Student: How does a helix grip a surface that mixes greasy side chains, glycine-rich loops and acidic groups? That is the problem posed by this site on the cell shape determination protein CcmA, from a candidate-phylum bacterium.

The target sequence is: MLNQNILTSSAIEDEIRIAAIEERDIDFSDKTLPGLILEKKVLEQTLNLEGATVLSGISLEEAALKKGIRAKGAKINGSFYMGSAQINGDINLTGASIKGGVNFIEAMVAGILCLDNLQLEGFLSLARAQFKKDVLLRNMNVLDSYQAGLIIKGDVYLREAVIAGNLDLSGSKIEGTLDLVQIFIGKNVNLENAKIGNFLITKKAIIKGKFKLNNATYKEIIE

The starting binder, a 94-residue minibinder, is: MSAYENLAFKLVRIIDHLREYFFGNNEEEINKIAKKIAEIINSEAKGTEELLDKISEIVKKGKKGEFKKKEEVLDEIEKVLKEFEKEQGIKLSD

Co-folded model of the target and the binder:
């Protein structure tokens, strides 16, 4: 058991305000937060959650981040919700652990999205989102989640997403379905060594570069 | 996304907001509410999505300071759940 100083609401608000004044990153690194709900907020500085523990979820729904998010190794005991958010930088969740699902539906991300080595209990949705650079989802572990007697499938939805760069899912394990219906990808898709427990759906996908499937497994491909 | 997955997502969002609102307190009551909502979702009762939207609105009202005590949010949610239980003729866990 860790001795934890859980940040208060005022401490969180103060750090965001002070970081903007001092023109530095919002620093929640290695802190414990009860939750981080910043819906419709405008953040001027990078949000640093590296090594943080969030006891519930994070919501940046409809938020505008002028810079990026660093959350390498963060432990989030709820959802990571970014529906319709606008992020003018990179998002890095390398090696994070998330227990409630990840939602980027209709988000816009100007930088690189990196979810490499993510441990996710729940779904990942990038449906109808726009990414100006690469989307890196390498060596993830996306598992079914059991919440209050409900089963939330470990699916990955990229339906109708637009990715100007590469989509890299190499080495990822997805217990459910990978849905790429009507995706647009400006460069390559890499699924080498991916393990998809159910369907791989590629109907109406537009991939300008290569589509690599070497050693990928799936129950069925639906083209 | 399936209807079930949409409702499950709404449940996760409600619980996230409640936990943040109560600052990690009242976990037992929050978990009981989550279980009741899950049972309603699994029952496939009509009006479940509308119910969950109503519960989400109660949490939003609490965050805006429209209740004198934070715990009144939980009481209001329980009241809405009991009304739904009666209307649908279903039996929810304690």
């Amino acid at each position: 058991m860790l001795n934890q100083n859980i940040l208060t609401s005022s401490a969180i608000e103060d750090e965001i305000r002070i970081a903007a004044i001092e023109e530095r990153d919002i620093d929640f690194s290695d802190k414990t937060l009860p939750g981080l709900i910043l819906e419709k907020k405008v953040l001027e500085q990078t949000l640093n959650l590296e090594g943080a523990t969030v006891l519930s979820g994070i919501s940046l729904e409809e938020a505008a981040l002028k810079k990026g998010i660093r959350a390498k190794g963060a432990k989030i005991n709820g959802s990571f919700y970014m529906g319709s958010a606008q992020i003018n930088g990179d998002i890095n969740l390398t090696g994070a652990s998330i227990k409630g699902g990840v939602n980027f539906i209709e988000a816009m991300v100007a930088g690189i999205l990196c979810l490499d080595n993510l441990q996710l209990e729940g779904f990942l949705s990038l449906a109808r989102a726009q990414f100006k650079k690469d989307v890196l989802l390498r060596n993830m572990n996306v598992l079914d989640s059991y919440q209050a007697g409900l089963i939330i499938k470990g699916d990955v939805y990229l339906r109708e997403a637009v990715i100007a760069g590469n989509l890299d899912l190499s080495g990822s394990k997805i217990e459910g379905t990978l849905d790429l219906v009507q995706i647009f990808i400006g460069k390559n898709v890499n699924l080498e060594n991916a393990k998809i427990g159910n369907f791989l759906i590629t109907k109406k996908a537009i991939i300008k570069g290569k589509f690599k499937l070497n050693n990928a497994t799936y129950k069925e491909i639906i083209e | 996304m399936s209807a079930y997955e949409n409702l499950a997502f709404k449940l996760v969002r409600i619980i996230d907001h409640l936990r943040e609102y109560f600052f990690g307190n009242n976990e037992e009551e929050i978990n009981k509410i989550a279980k009741k909502i899950a049972e309603i979702i699994n029952s496939e009762a009509k009006g479940t999505e509308e119910l969950l939207d109503k519960i989400s609105e109660i949490v939003k009202k609490g965050k805006k300071g429209e209740f004198k005590k934070k715990e009144e949010v939980l009481d209001e949610i329980e009241k809405v759940l009991k009304e739904f239980e009666k209307e649908q003729g279903i039996k929810l866990s304690d």

Tutor: Nonpolar surfaces favor burial, while polar groups that give up water need new partners. All structures and binding effects here are computed estimates, which only experiments could confirm.

The binder's first helix runs across the site. Its Y4 meets target L150, its F9 lies against Y81, N103 and F123, and its R13 pairs with E39 and E61. Farther along, binder D16 hydrogen-bonds to target S79, and F23, in the following loop, covers I6, L7, T8 and P34.

Student: What happens with F to E at position 9 and F to T at position 23?

Tutor: That mutant ranks about level with the start, which we keep. Binder E9 still touches target Y81 and F123 and adds a hydrogen bond to N103, while T23 only grazes P34. The new bond may offset the lost nonpolar contact.

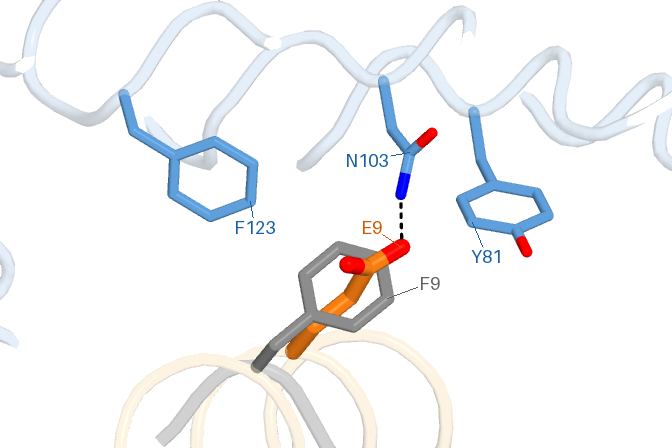
F to E at binder position 9 beside target Y81, N103 and F123, with the old side chain gray, the new one orange and target residues blue. Dashes in these pictures mark polar contacts in a single prediction; the discussion ignores those that don't recur across predictions.

Student: And F to Q at position 23 with N to V at position 42?

Tutor: It ranks far better and becomes the best design so far. Binder Q23 still touches target P34 and trades the ring's other contacts for hydrogen bonds to the backbone and side chain of S9. Binder V42, in the second helix, only brushes target L150, as asparagine did. The amide's bonds are a plausible cause, but the substitutions came together.

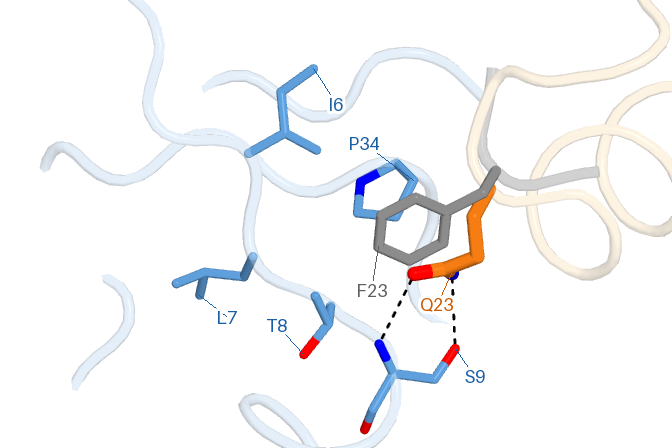
F to Q at binder position 23, with target I6, L7, T8, S9 and P34.

Student: With Q23 and V42 carried forward, how about F to A at position 9 and E to I at position 20?

Tutor: The pair ranks worse. Binder F9 spanned target S79, Y81, G101, N103 and F123, whereas alanine holds no lasting contact. The pose shifts, and binder I20 meets target I37, G57 and Y81, where glutamate met G35 and I37. Emptying position 9 may let the helix slide.

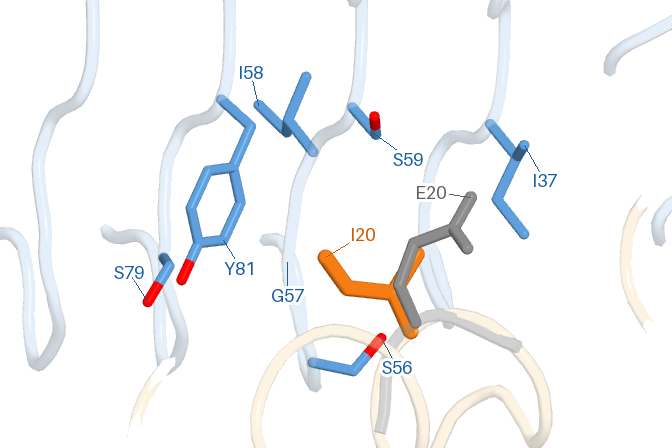
E to I at binder position 20 near target I37, G57 and Y81, with the old binder laid onto the new pose.

Student: What about M to W at position 1 and F to Y at position 9?

Tutor: This mutant ranks far worse. Binder W1 touches target F123 and Y157 as methionine did, and Y9 hydrogen-bonds to N103 but leaves S79 and G101. Binder V12, R13 and D16 each lose a contact too, so the added bulk may unseat the helix.

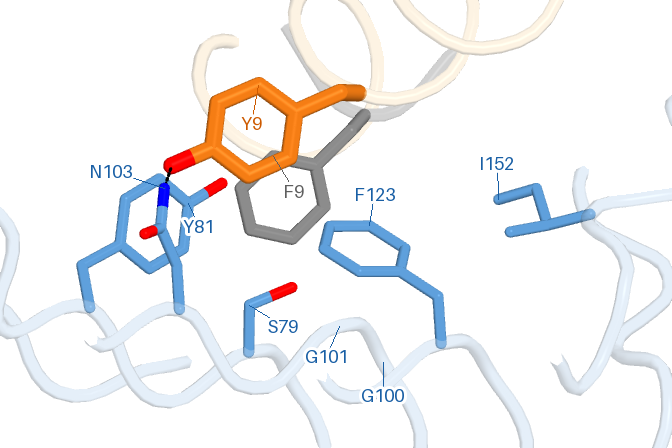
F to Y at binder position 9, with target S79, Y81, N103 and F123.

Student: Suppose we take M to P at position 1 and F to I at position 9?

Tutor: The result ranks worse. Binder P1 only skims target Y157, and I9 keeps just F123 of the ring's partners. Being nonpolar may not be enough at position 9, since a short, branched side chain reaches less of this patch.

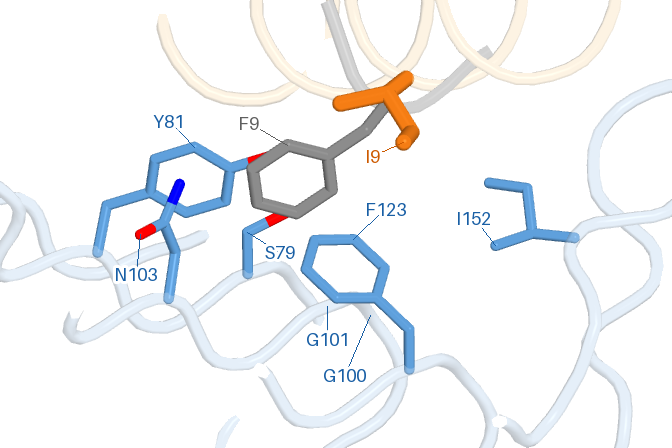
F to I at binder position 9, with target Y81, N103 and F123.

Student: How does F to M at position 9 fare with E to R at position 20?

Tutor: Far worse in rank, and the binder cannot be placed reliably. The mutant gives up a rigid ring against target Y81 and F123 and reverses the charge beside G35 and I37, but there are no trustworthy new contacts to show which matters.

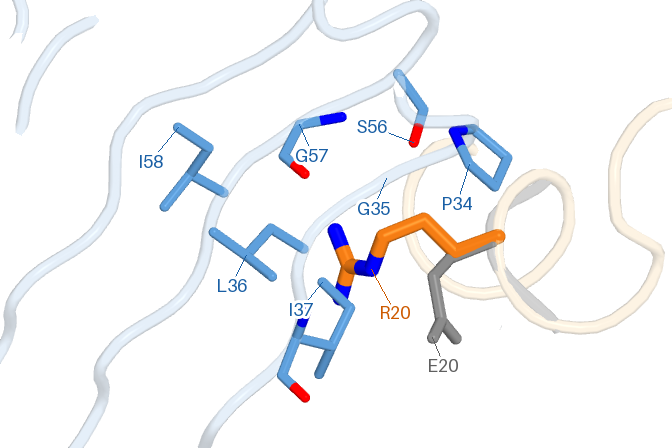
E to R at binder position 20 near target G35 and I37, with the mutant laid onto the earlier design's pose.

Student: And Y to G at position 4 with K to A at position 63?

Tutor: Together they rank far worse. Binder Y4 rested against target L150 and hydrogen-bonded to the I151 backbone, while K63, in the third helix, only grazed I37. Neither replacement stays in touch with the target. Tyrosine looks the larger loss, and glycine also tends to loosen helices.

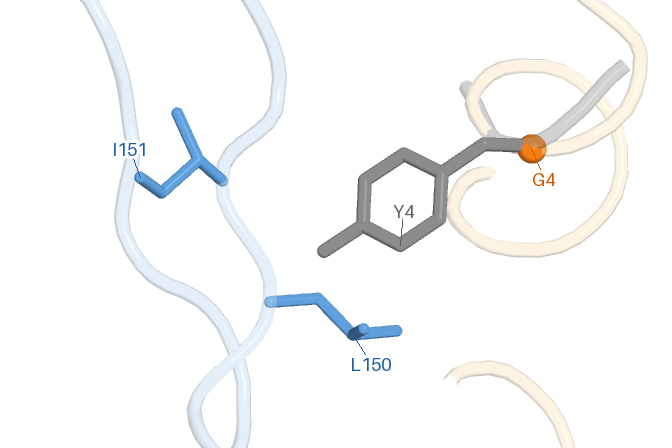
Y to G at binder position 4, with target L150 and I151.

Student: What comes of H to R at position 17 and Q to L at position 23?

Tutor: A mutant that ranks far worse. Binder R17 forms a salt bridge with target E39 but loses histidine's contact with I37. Binder L23 still touches target P34, yet its side chain cannot hydrogen-bond to S9. The new charge pair apparently fails to repay those losses.

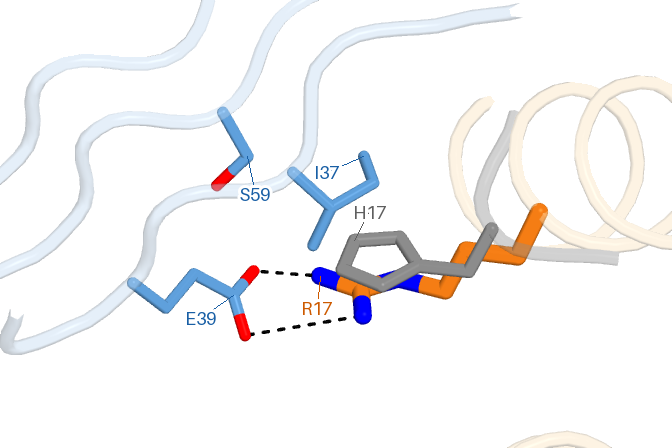
H to R at binder position 17, with target I37, E39 and S59.

Student: How about V to Y at position 12 and D to W at position 16?

Tutor: They rank far worse, leaving the binding mode uncertain. Binder V12 sat against target G100 and Q147, and D16 hydrogen-bonded to S56, G57 and S79. Glycines let a helix come close, so large rings probably lack room here, and tryptophan cannot accept hydrogen bonds as a carboxylate does.

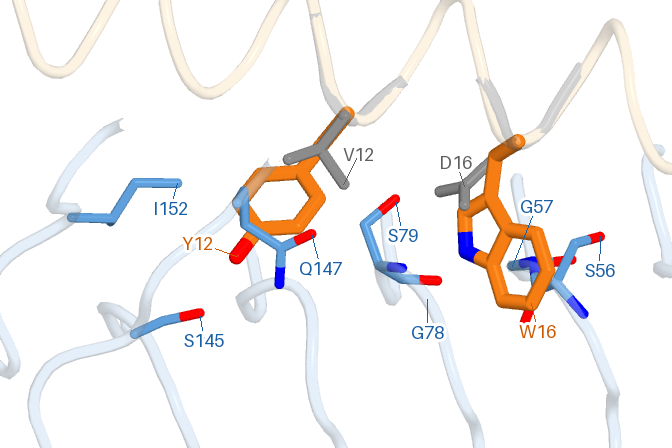
V to Y at binder position 12 and D to W at position 16 near target G57, S79 and Q147, with the mutant laid onto the earlier design's pose.

Student: What about F to V at position 9 and R to E at position 13?

Tutor: That combination ranks far worse, with no dependable placement. Binder R13 formed salt bridges with target E39 and E61, hydrogen-bonded to S59 and leaned on Y81. Glutamate there would probably be repelled by both acids, while valine offers less reach than F9.

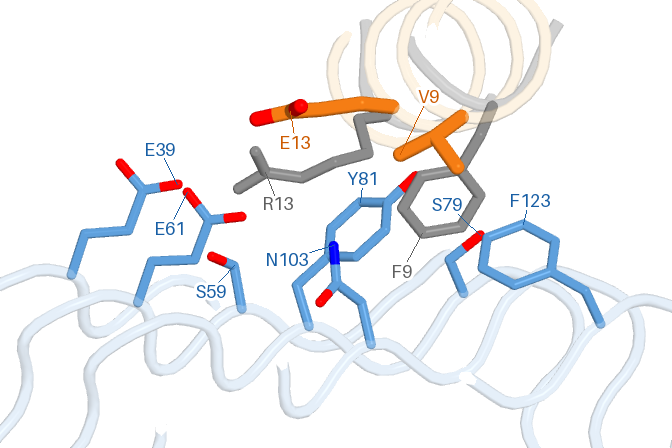
F to V at binder position 9 and R to E at position 13, with target E39, E61, Y81 and F123.

Student: And F to S at position 9 with V to N at position 12?

Tutor: The ranking is far worse. Binder S9 hydrogen-bonds to target Y81 but loses the ring's broad contact, and N12 makes only glancing contacts, including with valine's partners G100 and Q147. Small polar groups seem to fill this stretch poorly.

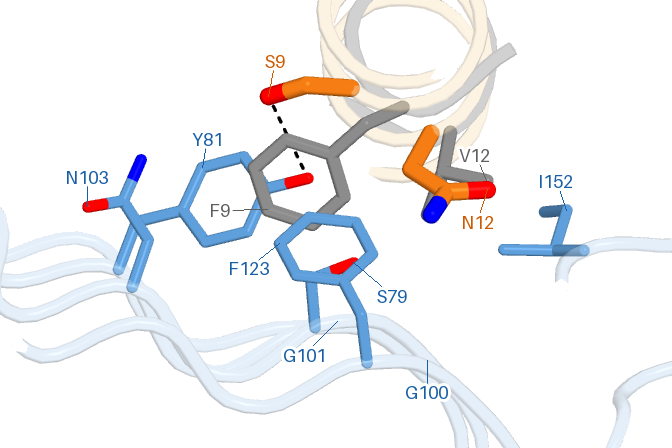
F to S at binder position 9 and V to N at position 12, with target Y81, G100 and F123.

Student: Where does A to G at position 8 with E to T at position 20 land?

Tutor: It ranks far worse, and no convincing complex emerges. Glycine removes the methyl group that met target I152, and threonine shortens the side chain that lay along G35 and I37. Both favor helices less than the residues they replace, which may contribute.

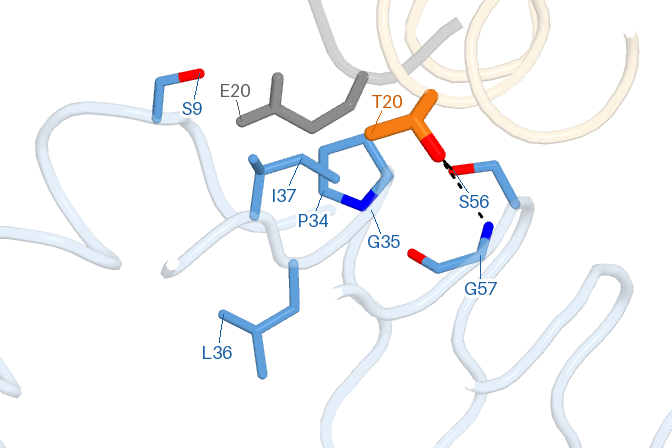
E to T at binder position 20, with target G35 and I37.

Student: What of R to E at position 13 with A to G at position 38?

Tutor: This one also ranks far worse and has no reliable pose. Binder A38, in the second helix, touched target A148 and L150, so its methyl group may be missed. Still, both mutants with E13 fare poorly, consistent with repulsion from target E39 and E61.

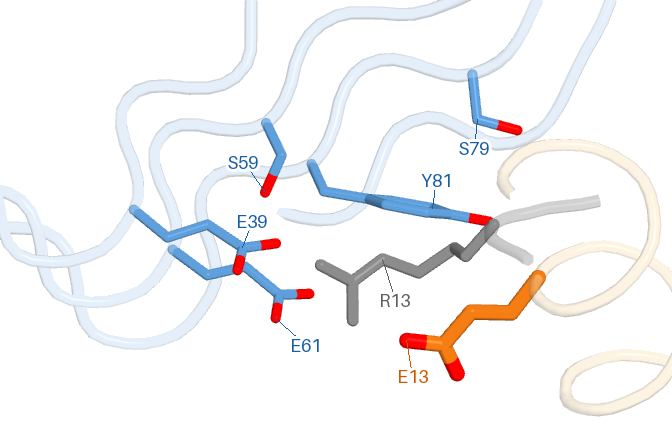
R to E at binder position 13, with target E39, S59, E61 and Y81.

Student: Binder E5 sits near a like charge, target D155. What about E to K at position 5 with V to A at position 42?

Tutor: The mutant ranks far worse, and its position on the target is unresolved. Binder E5 also hydrogen-bonded to target Y157, a bond lysine may not preserve, while V42 hardly reached L150. The contacts leave so large a drop unexplained.

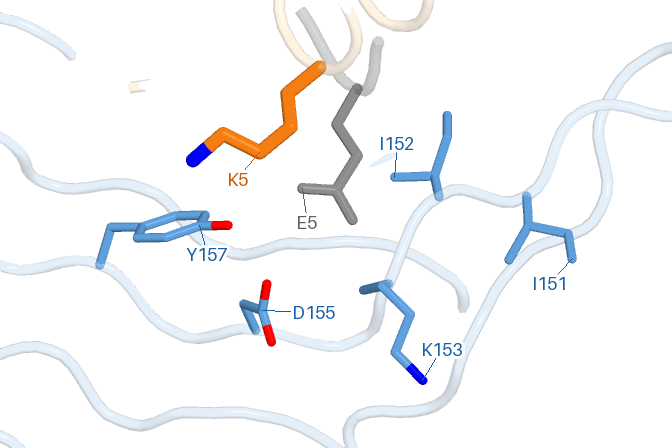
E to K at binder position 5 near target K153, D155 and Y157, with the mutant laid onto the earlier design's pose.

Student: And M to F at position 1 with H to Y at position 17?

Tutor: It ranks better, giving a new best design so far. Binder F1 keeps methionine's partners, target F123 and Y157. Binder Y17, like histidine, lies against target I37 and E39 and hydrogen-bonds to E39. In the third helix, K60 gains a salt bridge to that same glutamate. The rings may fit more snugly, though neither can be credited alone.

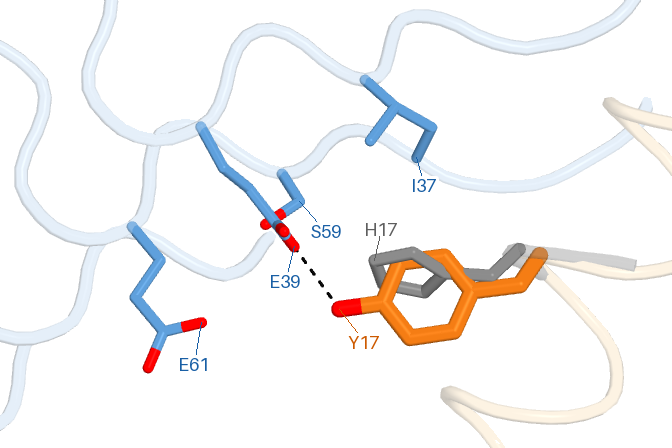
H to Y at binder position 17, with target I37, E39, S59 and E61.

Student: Carrying F1 and Y17 forward too, what about Y to Q at position 4 and E to D at position 20?

Tutor: That ranks worse than the best design so far. Binder D20 keeps target G35 and I37 and adds a hydrogen bond to the G35 backbone. However, Q4 only brushes target L150 and loses tyrosine's bond to I151, while binder F9 leaves S79 and Y81. Weakening one end of the helix may outweigh a bond gained at the other.

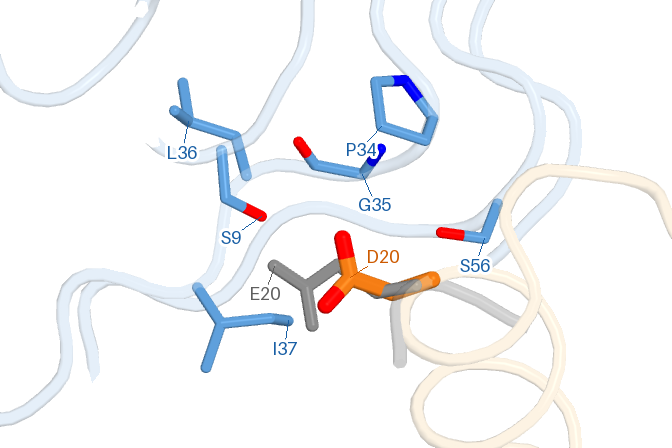
E to D at binder position 20, with target G35 and I37.

Student: How about D to L at position 16 and Y to K at position 17?

Tutor: These rank far worse, with no credible docking. Leucine's side chain cannot replace aspartate's hydrogen bonds around target G57 and S79. Lysine could pair with target E39, but it lacks the ring that covered I37.

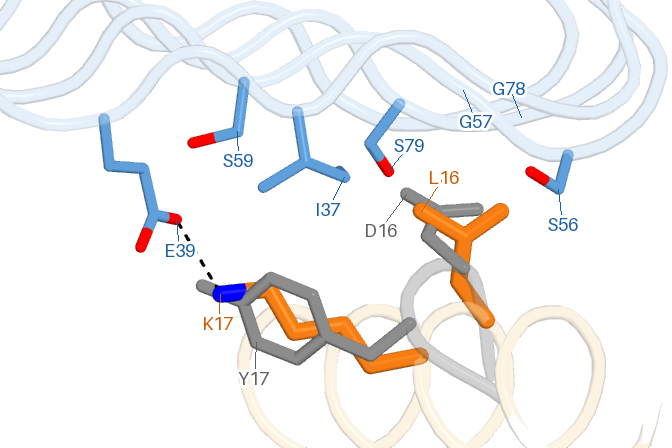
D to L at binder position 16 and Y to K at position 17, with target I37, E39, G57 and S79.

Student: Which design is best overall?

Tutor: The one carrying F1, Y17, Q23 and V42. It ranks far better than the start, and its interface is predicted with confidence.

Its sequence is: FSAYENLAFKLVRIIDYLREYFQGNNEEEINKIAKKIAEIIVSEAKGTEELLDKISEIVKKGKKGEFKKKEEVLDEIEKVLKEFEKEQGIKLSD

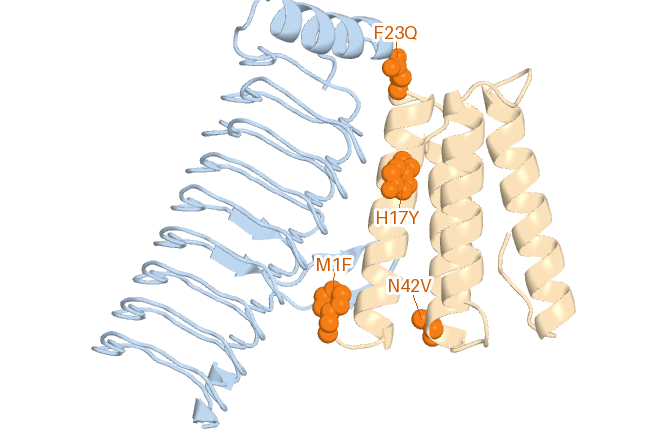
The whole final complex, with the target pale blue, the binder pale orange and side chains that differ from the start as orange spheres.

Student: So what does this target want from a binder?

Tutor: The predictions favor a closely seated first helix, though paired substitutions make each preference an inference. They favor binder F1 against target F123 and Y157, Y4 against L150 and I151, and F9 across Y81, N103 and F123, although glutamate at 9 was tolerated in one pairing. Compact nonpolar side chains suit positions 8, 12 and 38.

Among polar contacts, they favor binder E5 at target Y157, R13 between E39 and E61, D16 at the G57 and S79 loops, and Q23 at S9. Position 17 suits a ring that covers target I37 and hydrogen-bonds to E39, with binder E20 alongside at G35 and I37.

They disfavor an acid at binder position 13, bulky rings at 12 and 16, small side chains at 9, glycine at helical contacts, and trading the ring at 17 for a flexible positive charge.